The target was a YdhG-like domain-containing protein.

Target sequence: MPRGSRPAASTVSAMSDATTHPSDWRSELLDQLRALIVEALPEVVEEVKWRKPSNPAGVAAWSLNGLICTGETYKDKVKLTFAKGASLDDPAGLFNGSLDAKTRRAIDLHNGDTIDPDAFRNLVRAAAELN

Starting binder sequence: MRLEVKVIVSLKMPNARAIARMIRRIISEKARKYGFDASFEFYFDRKAEKHYVKVIANGEVMVGENISEDEILIFLDRVADRSKESA

Predicted complex (target, then binder):
């Protein structure tokens, strides 16, 4: 059996990062999380916050009668922060960041991480009920 | 870590000084909890045509008309996290 190999990849690293889009596993994961949020809360309002000239992409924020959560990408992770996460039951153990905060909690997801869609939708619904 | 905060408030805001004091209180309290040394500069924008508040902390920017305490706290988490990325 011949060994399978990638085509001799013309890896144009500058082109994949600089010319086309921020689209990568982080953007794809954030898009999946966005879809779950909208599914859980069809009336949710999404806006982009904290834009600046050097980073016009900003931070996604979801609100329904108050802030529910924010979402953004980091170098090696996607972070969601739930404004009132400390007041939520988290039976699936989704929160893994900001654990010492008085009110907020965060979910950090790294490359290859997945999230239980039912658990996440339930958490989002519960957050909206606190507003 | 050193937290350098600039707050700019539109003079169209009816309570510009009270808003600035509220922001300083919230950020100061949370900076102390995080162990940050915070310093503040305040500016009131006389030429503003709209209501707005802008907070700049270590190069990160927050702008809005109605900035809640929840939003400020999440923003400060972001400032701290971005500082760790540059270290």
């Amino acid at each position: 059996m011949p060994r399978g190999s990638r085509p001799a990849a013309s890896t144009v690293s500058a082109m994949s990062d600089a010319t086309t889009h921020p689209s990568d596993w982080r953007s794809e994961l954030l898009d999946q999380l966005r879809a779950l949020i909208v599914e859980a809360l069809p009336e949710v309002v999404e806006e982009v916050k904290w834009r600046k000239p050097s980073n016009p992409a900003g931070v996604a924020a979801w609100s329904l009668n108050g802030l529910i959560c924010t979402g953004e990408t980091y170098k090696d992770k996607v972070k969601l922060t739930f404004a009132k996460g400390a007041s939520l039951d988290d039976p699936a153990g989704l929160f893994n960041g900001s654990l010492d905060a008085k009110t907020r909690r965060a979910i950090d997801l790294h490359n290859g991480d997945t999230i239980d869609p039912d658990a996440f939708r339930n958490l989002v619904r519960a957050a909206a009920e606190l507003n | 870590m050193r937290l350098e905060v600039k707050v700019i408030v539109s003079l169209k805001m009816p309570n510009a000084r009270a808003i600035a004091r509220m922001i300083r209180r919230i950020i100061s309290e949370k900076a102390r909890k995080y162990g940050f040394d915070a310093s503040f500069e305040f500016y009131f924008d006389r030429k503003a045509e709209k209501h707005y508040v802008k907070v700049i902390a270590n190069g990160e920017v927050m702008v809005g008309e109605n900035i809640s305490e929840d939003e400020i706290l999440i923003f400060l988490d972001r400032v701290a996290d971005r500082s760790k990325e540059s270290a």

Every structure and change in binding described here was predicted by computation, and none was observed in an experiment.

## Candidate 1: M22L

Given M22L, the binder was predicted to bind the target better than the starting design did. Position 22 lay in the binder's first helix, where neither methionine nor leucine made a steady contact with the target. Some way off, the binder's Asp70 gained a salt bridge to the target's Lys84.

Leucine is less flexible than methionine and suits helices well, so it may have steadied the fold, although the contacts offered no direct explanation. The swap was kept, and this candidate became the parent, the best design so far and the basis for the next swap.

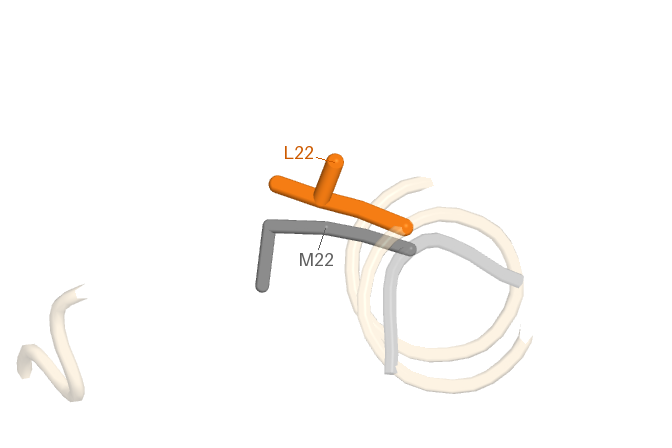
The M22L site, with the old side chain in gray and the new one in orange; target residues, blue in these close-ups, are too distant to appear here. Here and below, any dashes link polar atoms that lie close in one sampled model; the discussion ignores those that don't recur across predictions.

## Candidate 2: I67V

The I67V variant was expected to bind far more weakly than the parent. This residue sat in a binder loop just ahead of the second helix and had no steady target contact in either form. Nearby, however, the binder's Asp70 lost its salt bridge to the target's Lys84, and Glu71 lost its hydrogen bond to the target's Trp50. New packing of the binder's Val61 on the target's Lys52 did not make up the difference.

Valine is only one methylene smaller than isoleucine, but that extra bulk may have helped position the start of the helix. The parent stayed as it was.

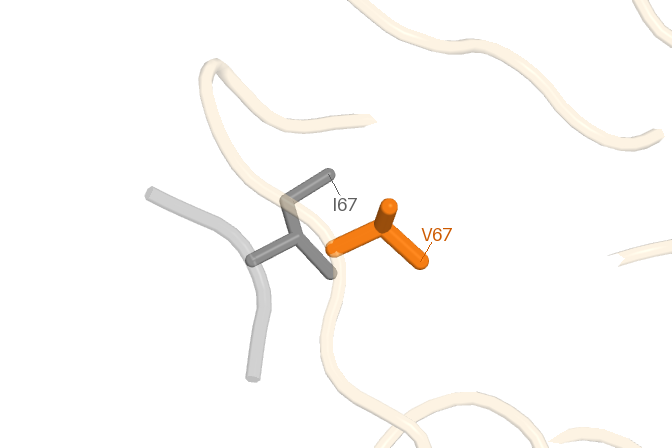
The I67V site, with no target residue near enough to be drawn.

## Candidate 3: F75D

The F75D swap sharply decreased the binder's predicted affinity. In the parent, Phe75 on the second helix packed against Trp50, a target loop residue also contacted by the binder's Met62, Glu71, Ile74 and Arg78. With aspartate in its place, the complex could not be modelled reliably.

The likely cause was the exchange of a broad nonpolar ring for a small charged group, which covers a tryptophan poorly and is costly to shield from water. Phe75 was retained.

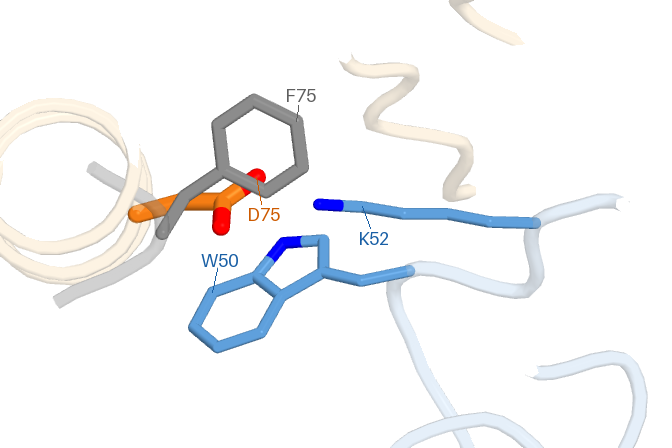
The F75D swap beside the target's Trp50 and Lys52.

## Candidate 4: R82L

Against the parent, R82L was predicted to leave a poorer binder. Arg82, further along the second helix, had formed a salt bridge to the target's Glu72, hydrogen-bonded to the backbone of Thr73 and packed on Tyr74. Leucine preserved only the packing on Tyr74.

Elsewhere, the binder's Leu73, Ile74 and Glu85 lost contacts with the target's Arg104, Thr70 and Lys75 backbone, respectively, while Val61 gained packing on Lys52. This target strand appeared to call for arginine's charged, hydrogen-bonding tip as well as its nonpolar stem. The swap was dropped.

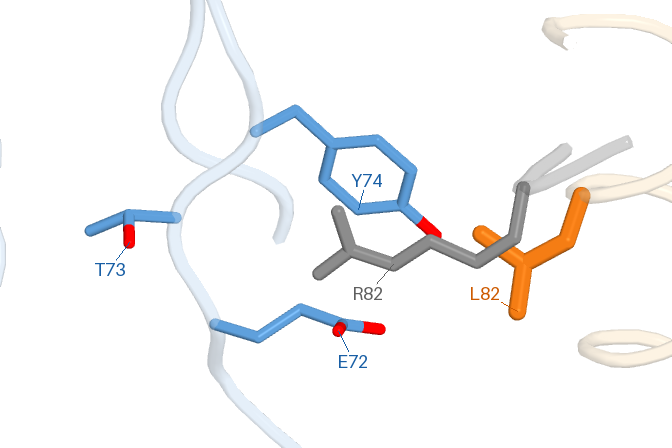
The R82L swap with the target's Glu72, Thr73 and Tyr74.

## Candidate 5: M62V

As for M62V, the binder ended up with far worse predicted binding. Met62 had reached from the binder's fourth strand to pack on the target's Trp50, and the valine variant yielded no trustworthy arrangement of the two proteins.

Valine is hydrophobic and usually comfortable in a strand, but it is short and branches close to the backbone. It probably could not supply the reach that let methionine lie against the tryptophan ring. The parent was unchanged.

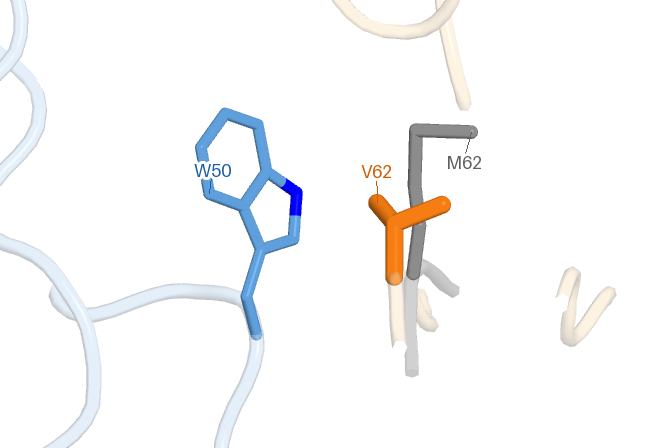
The M62V swap next to the target's Trp50.

## Candidate 6: E71K

When E71K was introduced, the computed verdict was a severe impairment of binding. Glu71, near the start of the binder's second helix, had packed on the target's Lys49 and Trp50, with a salt bridge to the former and a hydrogen bond to the latter. The lysine variant could not be placed on the target with confidence.

Reversing the charge removed the carboxylate behind those polar bonds and would have brought a positive group toward Lys49, which plausibly accounted for the loss. Glu71 stayed.

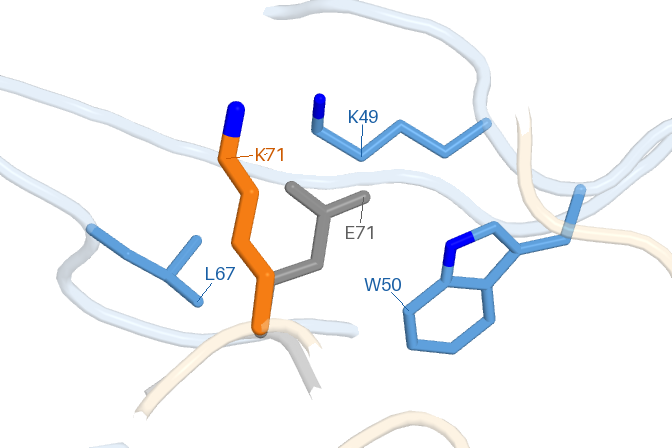
The E71K variant laid onto the parent's pose, with the target's Lys49, Trp50 and Leu67.

## Candidate 7: M62A

With M62A, the binder was predicted to bind worse than the parent. Alanine only grazed the target's Trp50, where methionine had packed against it. The second helix also loosened, as the binder's Leu73 and Asp81 stopped packing on the target's Arg104 and Tyr74, and Glu85 lost its hydrogen bond to the Lys75 backbone.

Both shorter residues tried at position 62 therefore pointed to a need for reach. Alanine cost less than valine, perhaps because it had no branch to accommodate, though the contacts did not settle this. Methionine remained in place.

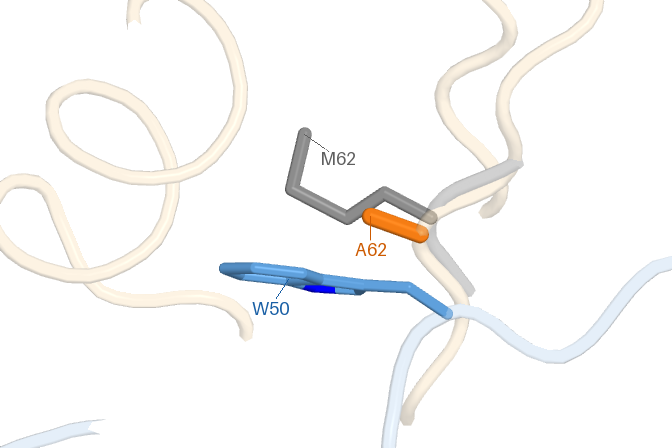
The M62A swap next to the target's Trp50.

## Candidate 8: R78A

Compared with the parent, the R78A variant was expected to hold the target much more weakly. From the middle of the binder's second helix, Arg78 had packed on the target's Trp50, Val59 and Glu72 and formed a salt bridge with Glu72. No dependable bound structure emerged with alanine.

Arginine seemed to tie the tryptophan patch to the acidic residue on the neighbouring strand, combining a long packing surface with a complementary charge. A methyl group could provide neither, and the swap was not carried forward.

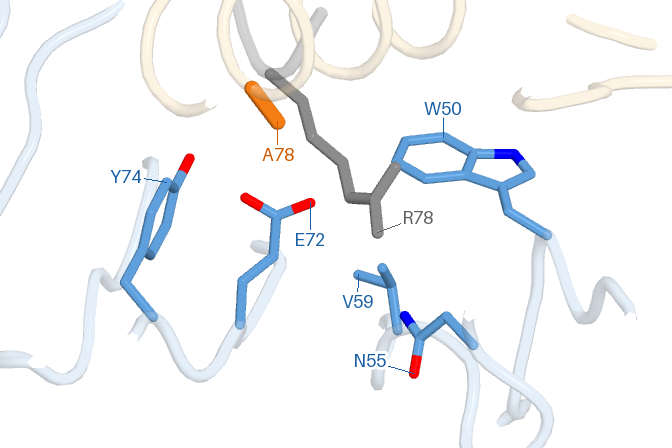
The R78A swap among the target's Trp50, Asn55, Val59, Glu72 and Tyr74.

## Candidate 9: K30F

In the binder's first helix, K30F greatly increased the predicted affinity. Lys30 had held a positive charge close to the target's Arg104, whereas phenylalanine was neutral and only brushed that residue. The binder's Lys33 gained a hydrogen bond to the backbone of the target's Asp100, and Asp77 gained one to the target's Ser98, while the bridge from Asp70 to Lys84 disappeared.

Since the ring made so little contact, relief of charge repulsion was a likelier explanation than new packing on the target. No other residue was tried here, so any particular benefit of phenylalanine remained untested. This candidate became the parent, carrying M22L/K30F.

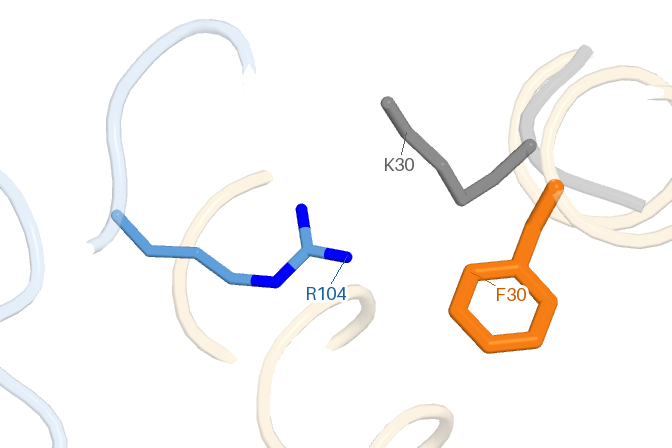
The K30F swap near the target's Arg104.

## Candidate 10: E71D

Relative to the new parent, E71D was predicted to make a far poorer binder. Aspartate kept the negative charge but lost glutamate's packing and polar bonds with the target's Lys49 and Trp50, and made only glancing contact with Leu67. The binder's Ile74 and Phe75 also came off Trp50, and Tyr34 lost its hydrogen bond to the target's Arg104. A new salt bridge from the binder's Asp81 to the target's Lys77 did not compensate.

Taken with E71K, this suggested that position 71 needed both the negative charge and the length to deliver it. Glutamate was retained.

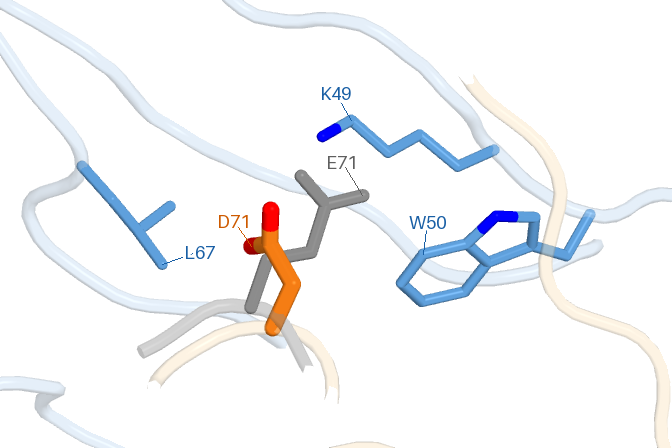
The E71D swap with the target's Lys49, Trp50 and Leu67.

## Candidate 11: R82F

As for R82F, the modelled binding came out worse than the parent's. Phenylalanine still packed on the target's Tyr74, but it could not replace arginine's salt bridge to Glu72 or its hydrogen bond to the Thr73 backbone. One turn along the helix, the binder's Glu85 lost its hold on the target's Tyr74 and Lys75 backbone.

An aromatic ring thus gave the same kind of result as leucine, supporting the inference that packing alone was not enough at position 82. The swap was set aside.

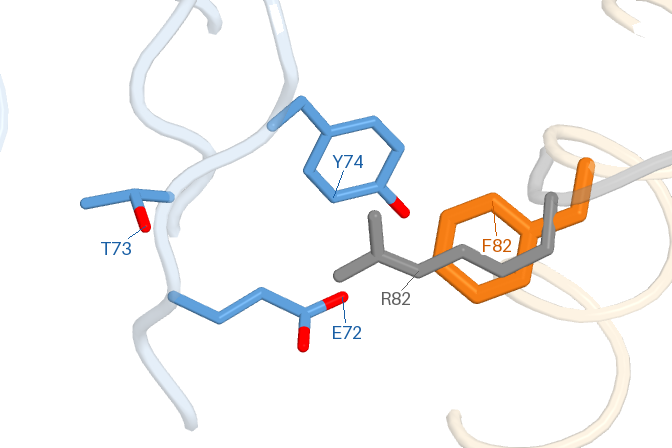
The R82F swap with the target's Glu72, Thr73 and Tyr74.

## Candidate 12: L73A

With L73A introduced, the predicted result was impaired binding. Leu73, on the binder's second helix, had packed against the target's Arg104, which alanine scarcely reached. The binder's Val61 picked up packing on the target's Lys52, but this did not offset the change.

Arginine has a nonpolar stem and a flat head that a neighbour can rest against, and leucine's bulk probably made use of that surface. The parent kept Leu73.

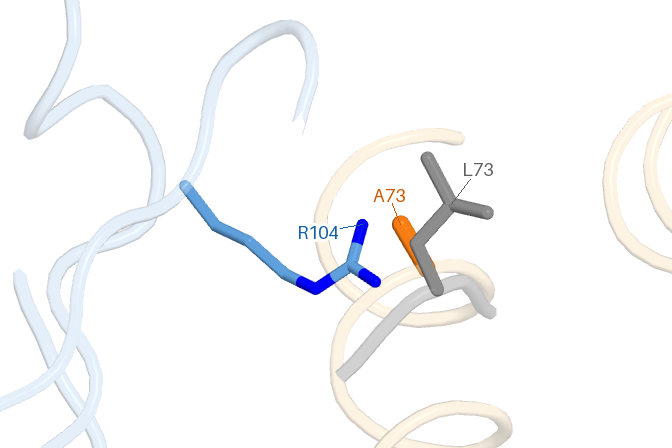
The L73A swap beside the target's Arg104.

## Candidate 13: K33E

Given K33E, the binder was predicted to bind better than the parent. Lys33 in the first helix had hydrogen-bonded to the backbone of the target's Asp100, and glutamate instead packed on Lys102 in the same loop. The binder's Asp70 gained packing on the target's Leu67 and recovered its salt bridge to Lys84. Asp77 lost its hydrogen bond to the target's Ser98 and its packing on Arg104, but kept its salt bridge to that arginine.

Glu33 formed no salt bridge itself, yet a negative charge plausibly suited a loop bearing Lys102 and Arg104 better than a positive one did. The swap was kept, making M22L/K30F/K33E the parent.

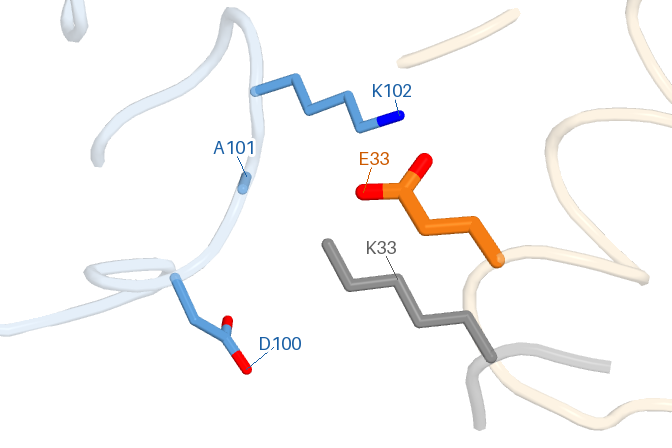
The K33E swap alongside the target's Asp100, Ala101 and Lys102.

## Candidate 14: V61L

The V61L variant was expected to bind about as tightly as the parent. Val61, on the binder's fourth strand, had packed on the target's Lys52, while leucine made only light contact with Trp50, Arg51 and Lys52.

The valine contact had come and gone in earlier candidates, which suggested a peripheral position where a somewhat larger hydrophobic residue mattered little. With no predicted gain, the parent kept valine.

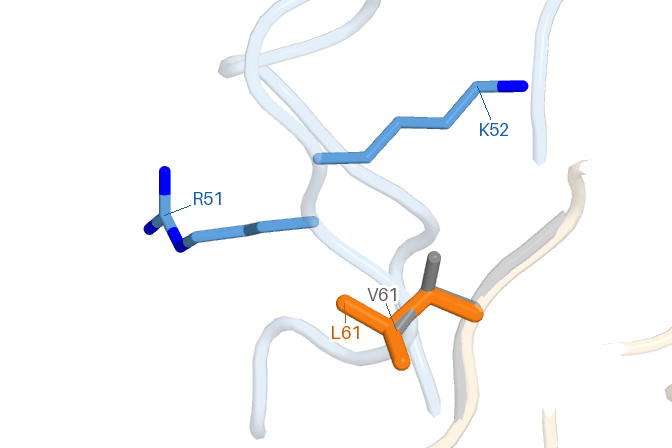
The V61L swap near the target's Arg51 and Lys52.

## Candidate 15: D77N

The D77N swap steeply lowered the binder's computed affinity. Asp77, on the second helix, had formed a salt bridge with the target's Arg104, and the asparagine variant gave no reliable model of the complex.

Asparagine is nearly the same size and shape as aspartate and can still form hydrogen bonds, so the missing charge was the most likely cause. As with K30F, the region around Arg104 seemed sensitive to electrostatics. Asp77 was retained.

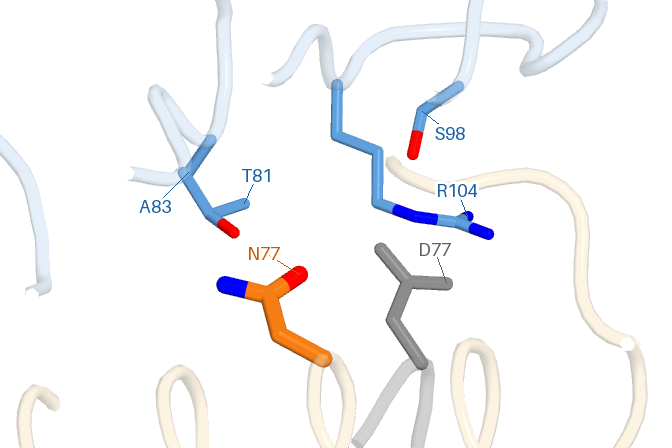
The D77N swap among the target's Thr81, Ala83, Ser98 and Arg104.

## Candidate 16: D70N

Against the parent, D70N was predicted to give a weaker binder. Near the start of the second helix, Asp70 had packed on the target's Leu67 and Ala83 and formed a salt bridge with Lys84. Asparagine kept only the contact with Ala83.

The lost charge probably mattered here too, though less than at position 77. The Lys84 bridge had been absent after the strongly favorable K30F swap, so it appeared helpful but not essential. This swap was not kept.

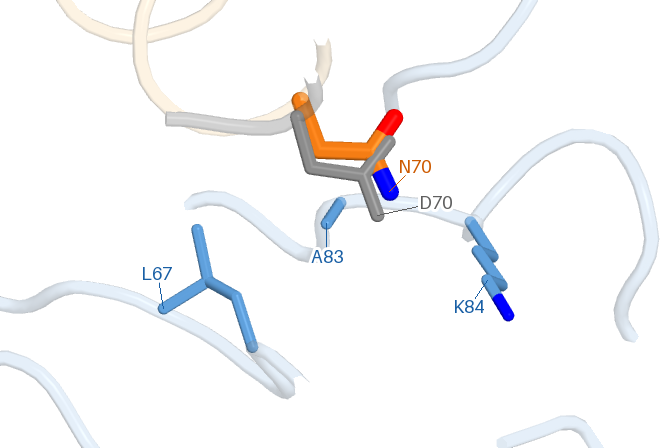
The D70N swap with the target's Leu67, Ala83 and Lys84.

## The resulting design

The best design was candidate 13, M22L/K30F/K33E, which had a confidently modelled interface and was predicted to bind far better than the starting design. All its swaps lay in the first helix, while the second helix and fourth strand still supplied most of the contacts.

Final binder sequence: MRLEVKVIVSLKMPNARAIARLIRRIISEFAREYGFDASFEFYFDRKAEKHYVKVIANGEVMVGENISEDEILIFLDRVADRSKESA

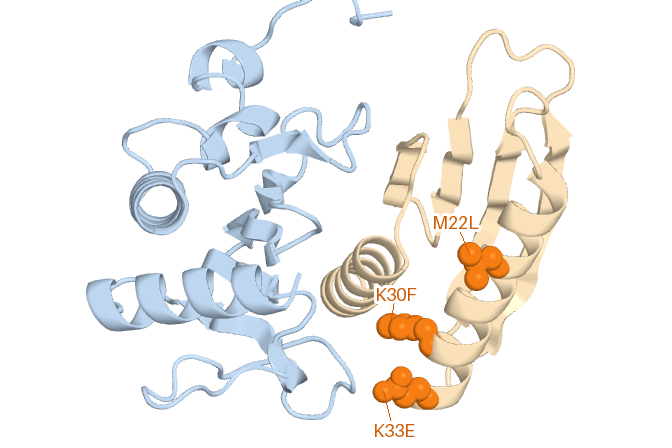
The whole final complex, with the target in pale blue, the binder in pale orange and the side chains that differ from the start as orange spheres.

## What the predictions favored

The predictions favored close packing around the target's Trp50, with a long hydrophobic side chain at binder position 62 and a large nonpolar one, here phenylalanine, at 75. Ile74 also packed there but was never varied. Position 71 called for glutamate, which could reach both Lys49 and Trp50. Arginine was preferred at binder positions 78 and 82, where it combined packing with a salt bridge to the target's Glu72.

Around the target's Lys102 and Arg104, the preferred binder surface was acidic or neutral, with aspartate at 77, leucine's bulk at 73, phenylalanine in place of lysine at 30 and glutamate at 33. Aspartate at 70, facing the target's Lys84, added support. Away from the interface, leucine at 22 and isoleucine at 67 were favored, presumably for effects on the fold, while position 61 accepted either valine or leucine.

The changes to avoid were shortening the side chains around Trp50, replacing the salt-bridging residues with neutral ones, and placing positive charge opposite the target's Lys49, Lys102 or Arg104. Even conservative swaps deserved caution, since I67V, E71D and D77N each brought a large predicted loss of binding.